# Reshaping a nanobody interface against a thioredoxin

A tryptophan sits just ahead of the paired cysteines that thioredoxins use to reduce disulfide bonds. In our target, the thiol reductase thioredoxin from Flavobacteriales, it marks a surface of loops and helical segments facing a nanobody binder.

Target sequence: MFVEANADDLKTKIEEHQKVMVQYGATWCGNCKITKPKFKRFSREHEDILFIYVDAEKYPESRQLANVSNLPTFASFKNGKLVEEAQGNKIETIEQVLNAIASN

Starting nanobody: QVQLVESGGGLVQAGGTLKLSCAASGSSIIDYIMAWYRQAPGKQRELVASILSDGTTNYADSVKGRFTISKDNAENTLYLRMNSLKPEDTAVYYCKAERWRGDRLVPYWGQGTQVTVSS

Modelled complex:
């Protein structure tokens, strides 16, 4: 369940799905290009979680749902609420944020 | 560095109109993401509207159809036209300029202007 956002509608998505995992990025962001395939790979392992890639430049309402001060930023949401967020380009960063909502 | 000064706030009756201005100095706003935020007493600051460097606009659902964000690159000024004001719009309104420096988003804030909407 991997989606690229095509509208500034992340708030709707986190209300519609119990578990949501987000990568914030941008088309010019080199580290985002490195992390995106890793993020997609995790989506195949977690069918109960919606994975969304959000352009943080184009979608400022979606960006304000987490603390997006650097790219990439990863954020996880459960039951409409932010649970965990982190910035970085390592797979461990994605795992940290994902594991906050993946167990249980 | 860009410096931002808001003006145009005040007291207005419900249903009224205000136009806020944000005068920028120190840098041209042409390459910045410009936005208006607001903060009501006891609440977190929230996005009201934004305008990207390419002119693309976004609005919070609570203000769509009532508020219009615009900028004048030649005057180096950001605007917010607020129509059909409601008491719920009462807040301090802040101007924000931000741009990406590499992967880091660098923000600059104005001092804010008070908008009070009476019933």
């Amino acid at each position: 369940m991997f989606v690229e956002a095509n509208a500034d509608d992340l708030k709707t998505k986190i209300e519609e799905h119990q578990k949501v995992m987000v990568q914030y990025g941008a088309t010019w962001c080199g580290n985002c290009k490195i992390t995106k395939p890793k993020f997609k790979r995790f989506s195949r392992e977690h069918e109960d979680i919606l994975f969304i890639y959000v352009d943080a430049e184009k979608y400022p309402e979606s960006r304000q749902l987490a603390n997006v001060s650097n790219l990439p930023t990863f954020a996880s949401f459960k039951n409409g609420k932010l649970v965990e967020e982190a910035q970085g380009n390592k797979i461990e960063t994605i795992e940290q944020v994902l594991n906050a909502i993946a167990s249980n | 560095q860009v410096q931002l000064v808001e003006s145009g706030g005040g007291l207005v009756q419900a249903g009224g109109t205000l136009k806020l201005s944000c005068a920028a100095s120190g840098s041209s706003i042409i390459d910045y993401i410009m936005a208006w935020y607001r903060q009501a007493p006891g609440k977190q600051r929230e996005l009201v509207a934004s305008i990207l460097s390419d002119g693309t606009t976004n609005y919070a659902d609570s203000v769509k159809g009532r508020f219009t964000i615009s900028k004048d690159n030649a005057e180096n000024t950001l605007y917010l036209r607020m129509n059909s004001l409601k008491p719920e719009d009462t807040a301090v309104y802040y101007c924000k300029a931000e741009r990406w420096r590499g992967d880091r988003l660098v923000p600059y804030w104005g001092q804010g202007t008070q908008v009070t909407v009476s019933s």

Every structure and binding effect here is computed rather than measured. Residues are numbered sequentially along each chain, without an antibody numbering scheme. All changes are in the binder's variable loops (CDRs), and each candidate is compared with the current lead, initially the starting nanobody.

## 1. Y59W, G102T and D103L

Binder Y59 in CDR2 grazes target E61, and G102 in CDR3 grazes target W28. Binder D103 hydrogen-bonds to target N31 and rests against target L71, pairing with its backbone.

Predicted binding is reduced, and no reliable complex emerges. Leucine cannot make aspartate's side-chain hydrogen bonds, which may matter, although the other changes could also be responsible.

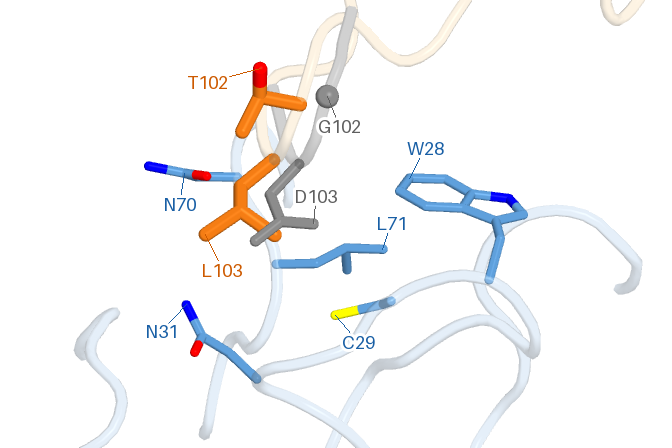
D103L and G102T near target W28, N31 and L71, with old side chains gray, new ones orange and target residues blue. The close-ups each come from a single predicted structure, whose polar contacts are dashed; the description keeps to bonds found in a majority of the models.

## 2. E98W and G102I

In CDR3, E98 forms a salt bridge with target R63, while G102 lies at the edge of target W28.

The calculation disfavors this pair and leaves its placement uncertain. Removing the arginine's charge partner is a plausible cost, as is replacing a flexible glycine with a branched residue.

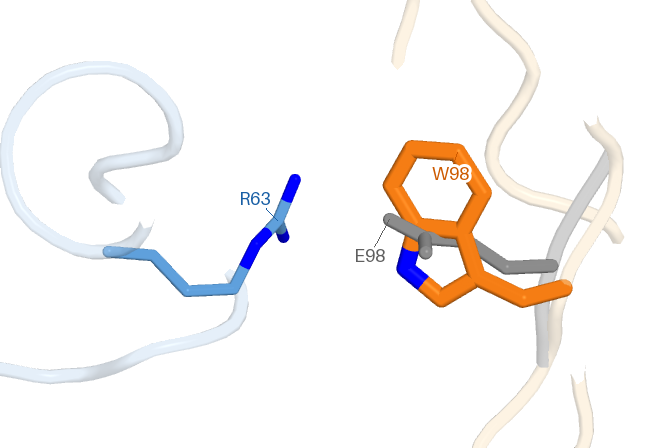
E98W beside target R63.

## 3. D103Y, R104Q and L105D

Binder D103 engages target N31 and L71, and R104 brushes target S69 and N70. Binder L105 leans on target R63 and pairs with the backbone of target S69.

These changes are predicted to diminish binding. Without a dependable pose, one can only suspect that they disturb the backbone pairing between CDR3 and the target loop.

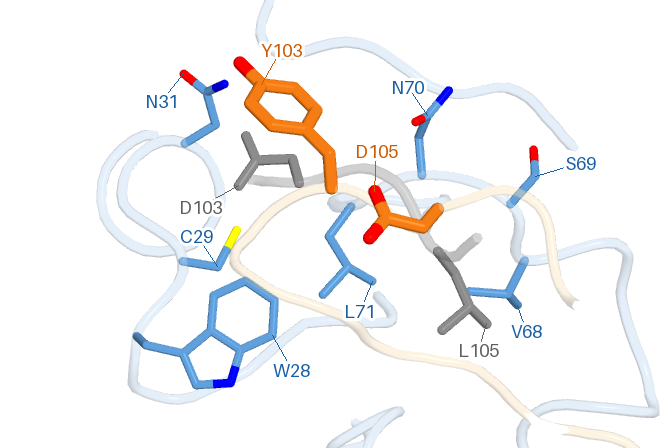
D103Y and L105D, overlaid on the current lead's pose, near target N31, S69 and L71.

## 4. W100F and D103E

CDR3 residue W100 nestles among target W28, A56 and L71, while D103 bonds to target N31 and L71.

Predicted binding is improved, and this candidate becomes the current lead. F100 retains the tryptophan's partners and adds target E57. E103 keeps the earlier bonds, touches target C29 and hydrogen-bonds to the backbone of target G30 and N31. The longer acid probably reaches this backbone more easily, and the smaller ring may fit better, but their contributions cannot be separated.

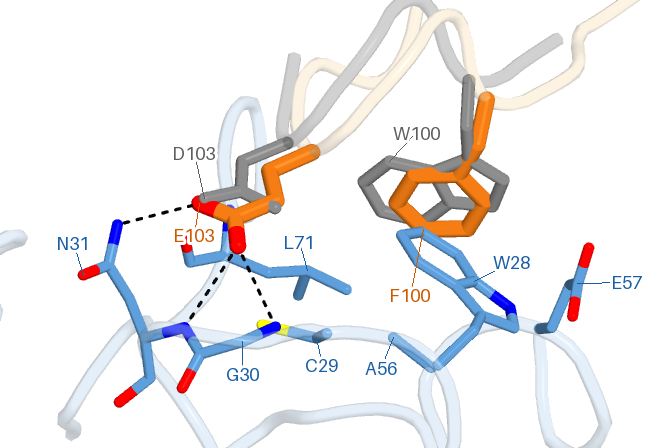
D103E and W100F among target W28, C29, G30, N31, E57 and L71.

## 5. L52K and E103N

In CDR2, L52 lies against target K58 and P60. Binder E103 engages target C29 through N31, plus L71.

The pair is strongly disfavored by the calculation, with no trustworthy bound arrangement. A shorter reach at 103 or a poorly accommodated charge at 52 might contribute in this sequence context.

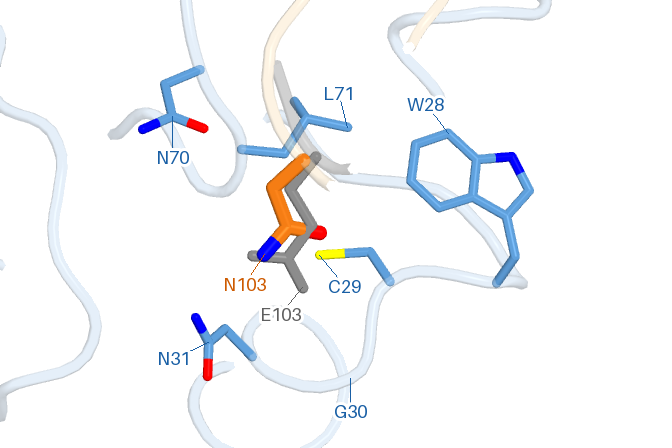
E103N near target C29, G30, N31 and L71.

## 6. I33D, A35F and L52K

In CDR1, I33 touches target E57 and A35 has no lasting partner. Binder L52 contacts target K58 and P60.

Together the changes are predicted to boost binding greatly, and all are carried forward. D33 forms a salt bridge with target R63, F35 reaches target Q64, and K52 hydrogen-bonds to the backbone of target K58. All three touch target P60. Binder Y37 and S50 also gain hydrogen bonds to target Q64 and E61, respectively.

The phenyl ring probably fills space that alanine leaves empty, while the acid complements the arginine. Since L52K also appears in candidate 5, the accompanying changes evidently matter.

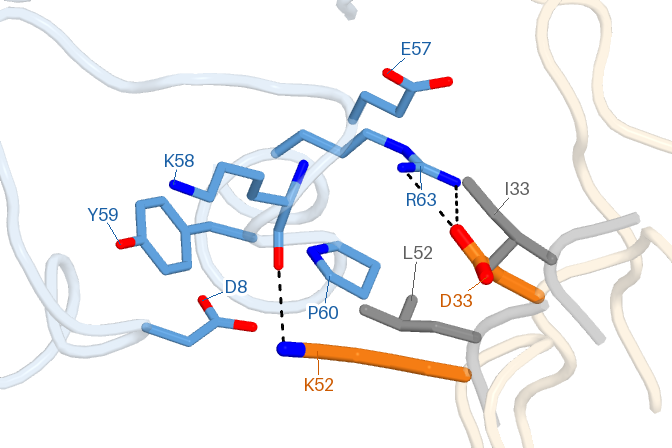
L52K and I33D around target E57, K58, P60 and R63.

## 7. F35A, K52Y and F100W

Binder F35 covers target P60 and Q64, and K52 bonds to the backbone of target K58. Binder F100 sits among target W28, A56, E57 and L71.

Predicted binding is sharply reduced. Y52 hydrogen-bonds to target E61 and W100 adds target R63, but A35 loses contact, and the hydrogen bonds from binder Y37 and S50 disappear. The new contacts apparently cannot compensate for a looser fit along the target helix.

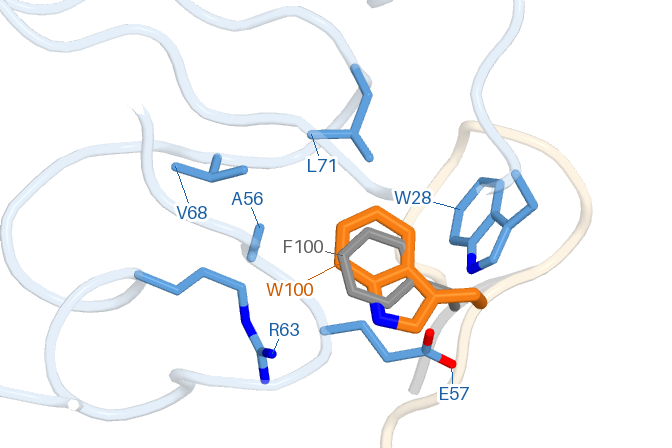
F100W among target W28, A56, E57, R63 and L71.

## 8. Y59A, F100Y and G102P

Binder Y59 and G102 only skim target E61 and W28, respectively, whereas F100 is seated against target W28, A56, E57 and L71.

The calculation strongly disfavors this candidate. Y100 keeps those neighbors and adds target R63, P102 remains peripheral, and A59 makes no stable contact. Unchanged binder E103 loses its contact with target C29 and hydrogen bonds to target N31 and L71. Proline's rigidity or the added hydroxyl may shift CDR3, so always inspect the neighbors of a change.

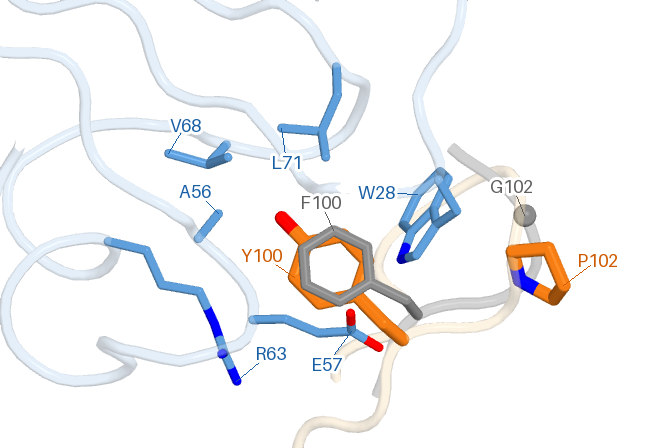
F100Y and G102P near target W28, E57, R63 and L71.

## 9. Y59S, E103N and P107E

Binder Y59 lightly meets target E61, and P107 in CDR3 has no regular partner. Binder E103 touches target C29 and bonds to target N31 and the L71 backbone.

This combination is favored by the calculation and becomes the current lead. N103 rests on target L71 and keeps the backbone pairing, while binder L105 gains contact with target S69. S59 stays marginal and E107 has no steady partner. The contacts do not readily explain the gain, but they suggest that bonding to target N31 is dispensable here.

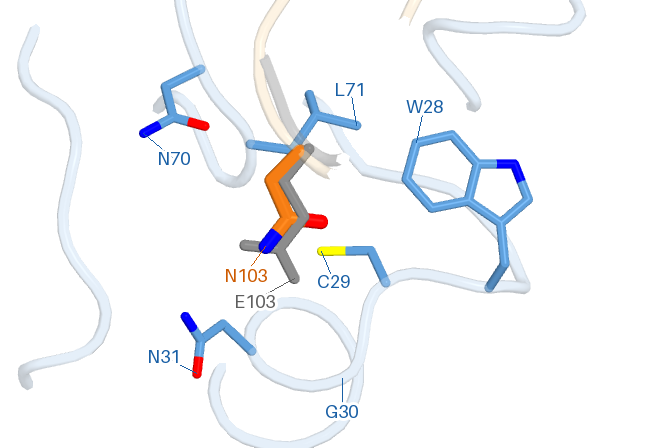
E103N beside target C29, N31, N70 and L71.

## 10. F35T, G102Y and N103Q

Binder F35 lies over target P60 and Q64, G102 brushes target W28, and N103 pairs with target L71.

A large reduction in binding is predicted, and the complex is unresolved. Losing the ring at 35 would fit candidate 7, though crowding in CDR3 is also possible.

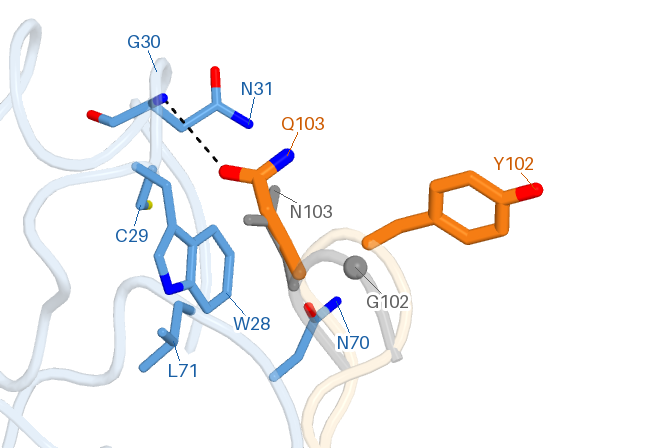
N103Q and G102Y near target W28, N31 and L71.

## 11. K52Y, N58R and G102Y

In CDR2, K52 contacts target P60 and bonds to the target K58 backbone, while N58 hydrogen-bonds to target E61. Binder G102 skims target W28.

The changes are predicted to diminish binding markedly. R58 makes a salt bridge with target E61, and Y52 touches target P60 and E61 but lacks lysine's backbone bond. Binder D33 and F35 lose target P60, and Y37 loses its bond to target Q64. The bulkier residues may displace their neighbors, at a cost the salt bridge cannot repay.

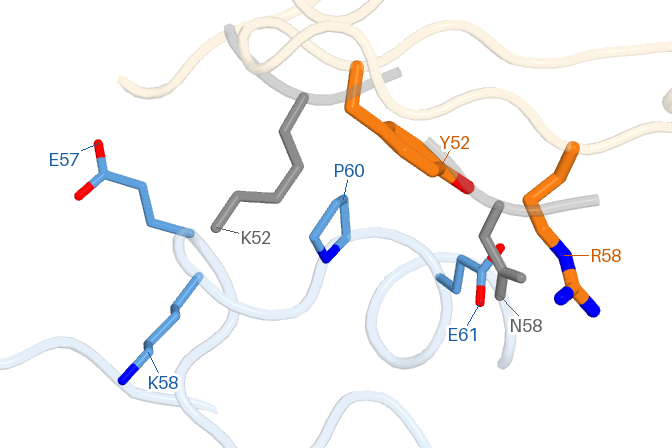
K52Y and N58R facing target K58, P60 and E61.

## 12. G102D, R104Y and L105M

Binder G102 borders target W28, and R104 uses its backbone to bond with target N70. Binder L105 contacts target R63, V68 and S69, pairing with the S69 backbone.

Predicted binding is greatly reduced, and no credible pose results. Branched leucine may fit this niche better than flexible methionine, but the loop also becomes more negative, so the cause remains open.

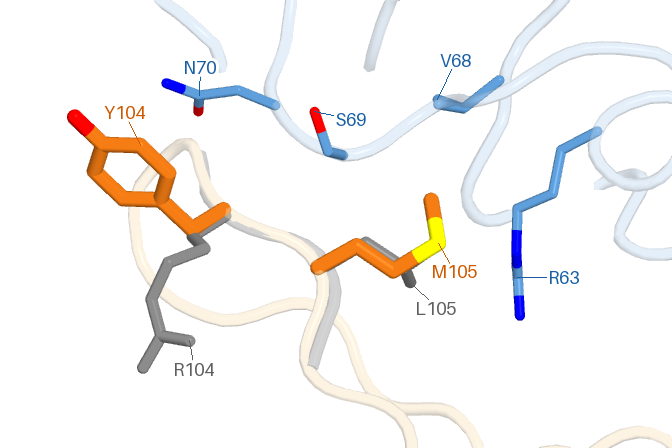
L105M and R104Y, overlaid on the current lead's pose, near target R63, V68, S69 and N70.

## 13. D33P, F35A and K52Y

Binder D33, F35 and K52 surround target P60 and also engage target R63, Q64 and K58, respectively.

The calculation heavily disfavors the trio and cannot place the binder reliably. Removing the acid, the phenyl ring and the amine together probably dismantles the fit around the target proline.

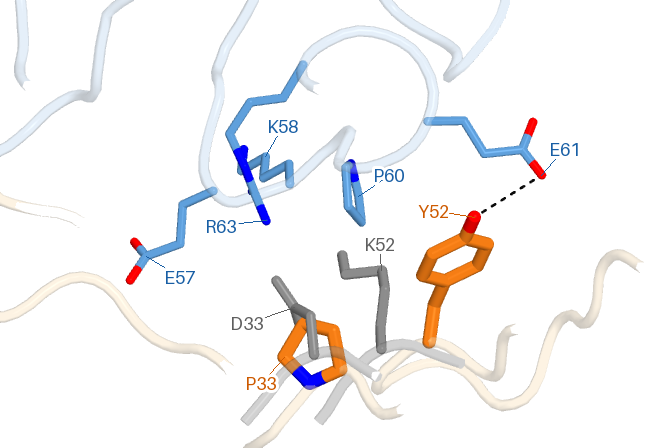
K52Y and D33P around target K58, P60 and R63.

## 14. D33L and L105F

Binder D33 touches target P60 and pairs its charge with target R63. Binder L105 lies along target R63, V68 and S69.

Here predicted binding falls steeply, with no settled geometry. Leucine cannot replace the salt bridge, and phenylalanine may be too large at 105; either could account for the loss.

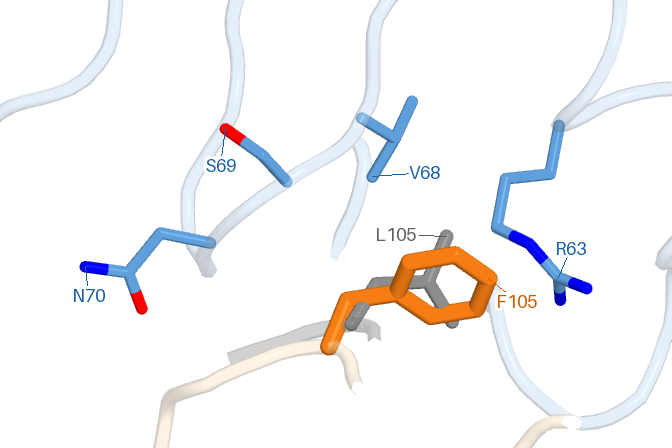
L105F beside target R63, V68 and S69.

## 15. D33Y, N103P and R104K

Binder D33 makes its salt bridge with target R63, while the backbones of N103 and R104 bond to target L71 and N70.

Predicted binding is reduced. P103 and K104 preserve those backbone bonds, although P103 no longer nestles against target L71. Y33 touches target E57, P60 and R63 and bonds to the E57 backbone. Its broader contact may not make up for the missing charge.

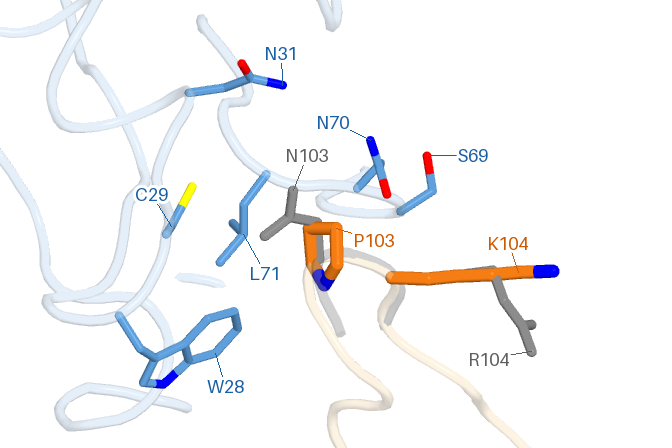
N103P and R104K near target S69, N70 and L71.

## 16. F100L and R104S

Binder F100 contacts target W28, A56, E57, R63 and L71, and the R104 backbone bonds to target N70.

This pair is predicted to diminish binding severely, and its position is uncertain. Leucine may cover the patch less well than a flat aromatic ring, though an effect of losing the arginine cannot be excluded.

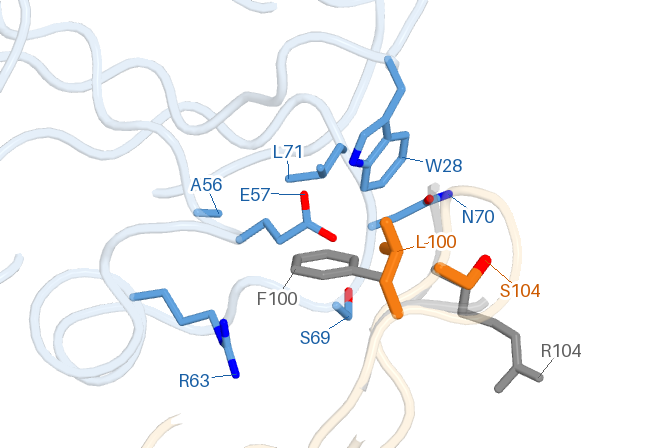
F100L and R104S, overlaid on the current lead's pose, near target W28, R63, N70 and L71.

## The resulting design

Candidate 9 is the best overall, with predicted binding far better than at the start and a confidently modelled interface. It carries I33D, A35F, L52K, Y59S, W100F, D103N and P107E.

Final sequence: QVQLVESGGGLVQAGGTLKLSCAASGSSIIDYDMFWYRQAPGKQRELVASIKSDGTTNSADSVKGRFTISKDNAENTLYLRMNSLKPEDTAVYYCKAERFRGNRLVEYWGQGTQVTVSS

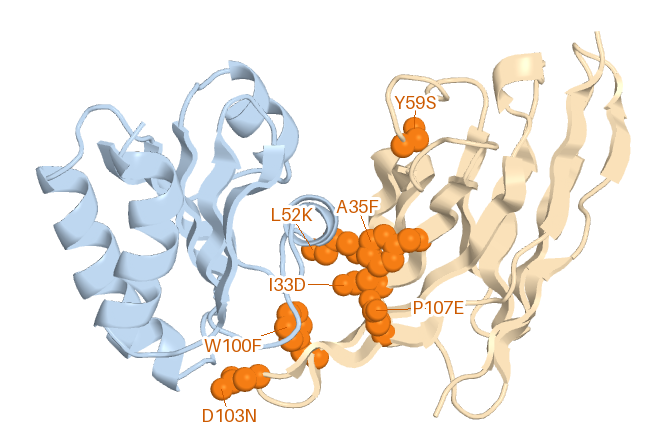
The final complex, with the target pale blue, the binder pale orange and side chains that differ from the start as orange spheres.

## What this target wants from a binder

The predictions favor enclosing target P60 with an acid at binder position 33, a phenyl ring at 35 and a lysine at 52 that reaches the target backbone. Binder D33 and E98 complement target R63, while polar Y37, S50 and N58 supply hydrogen bonds to target Q64 or E61.

In CDR3, they favor phenylalanine at 100 against target W28 and L71, leucine at 105, and backbone bonds from positions 103 to 105 to target S69 through L71. Polar glutamate or asparagine suits 103, depending on context.

Combinations that shrink F35, remove the acids facing target R63, put tyrosine at 52, or replace G102, R104 or L105 are consistently disfavored by the calculation. Because every candidate carries several changes, these are patterns rather than isolated effects. Overall, the predictions favor new contacts that leave the fit around target P60 and the CDR3 backbone pairing intact.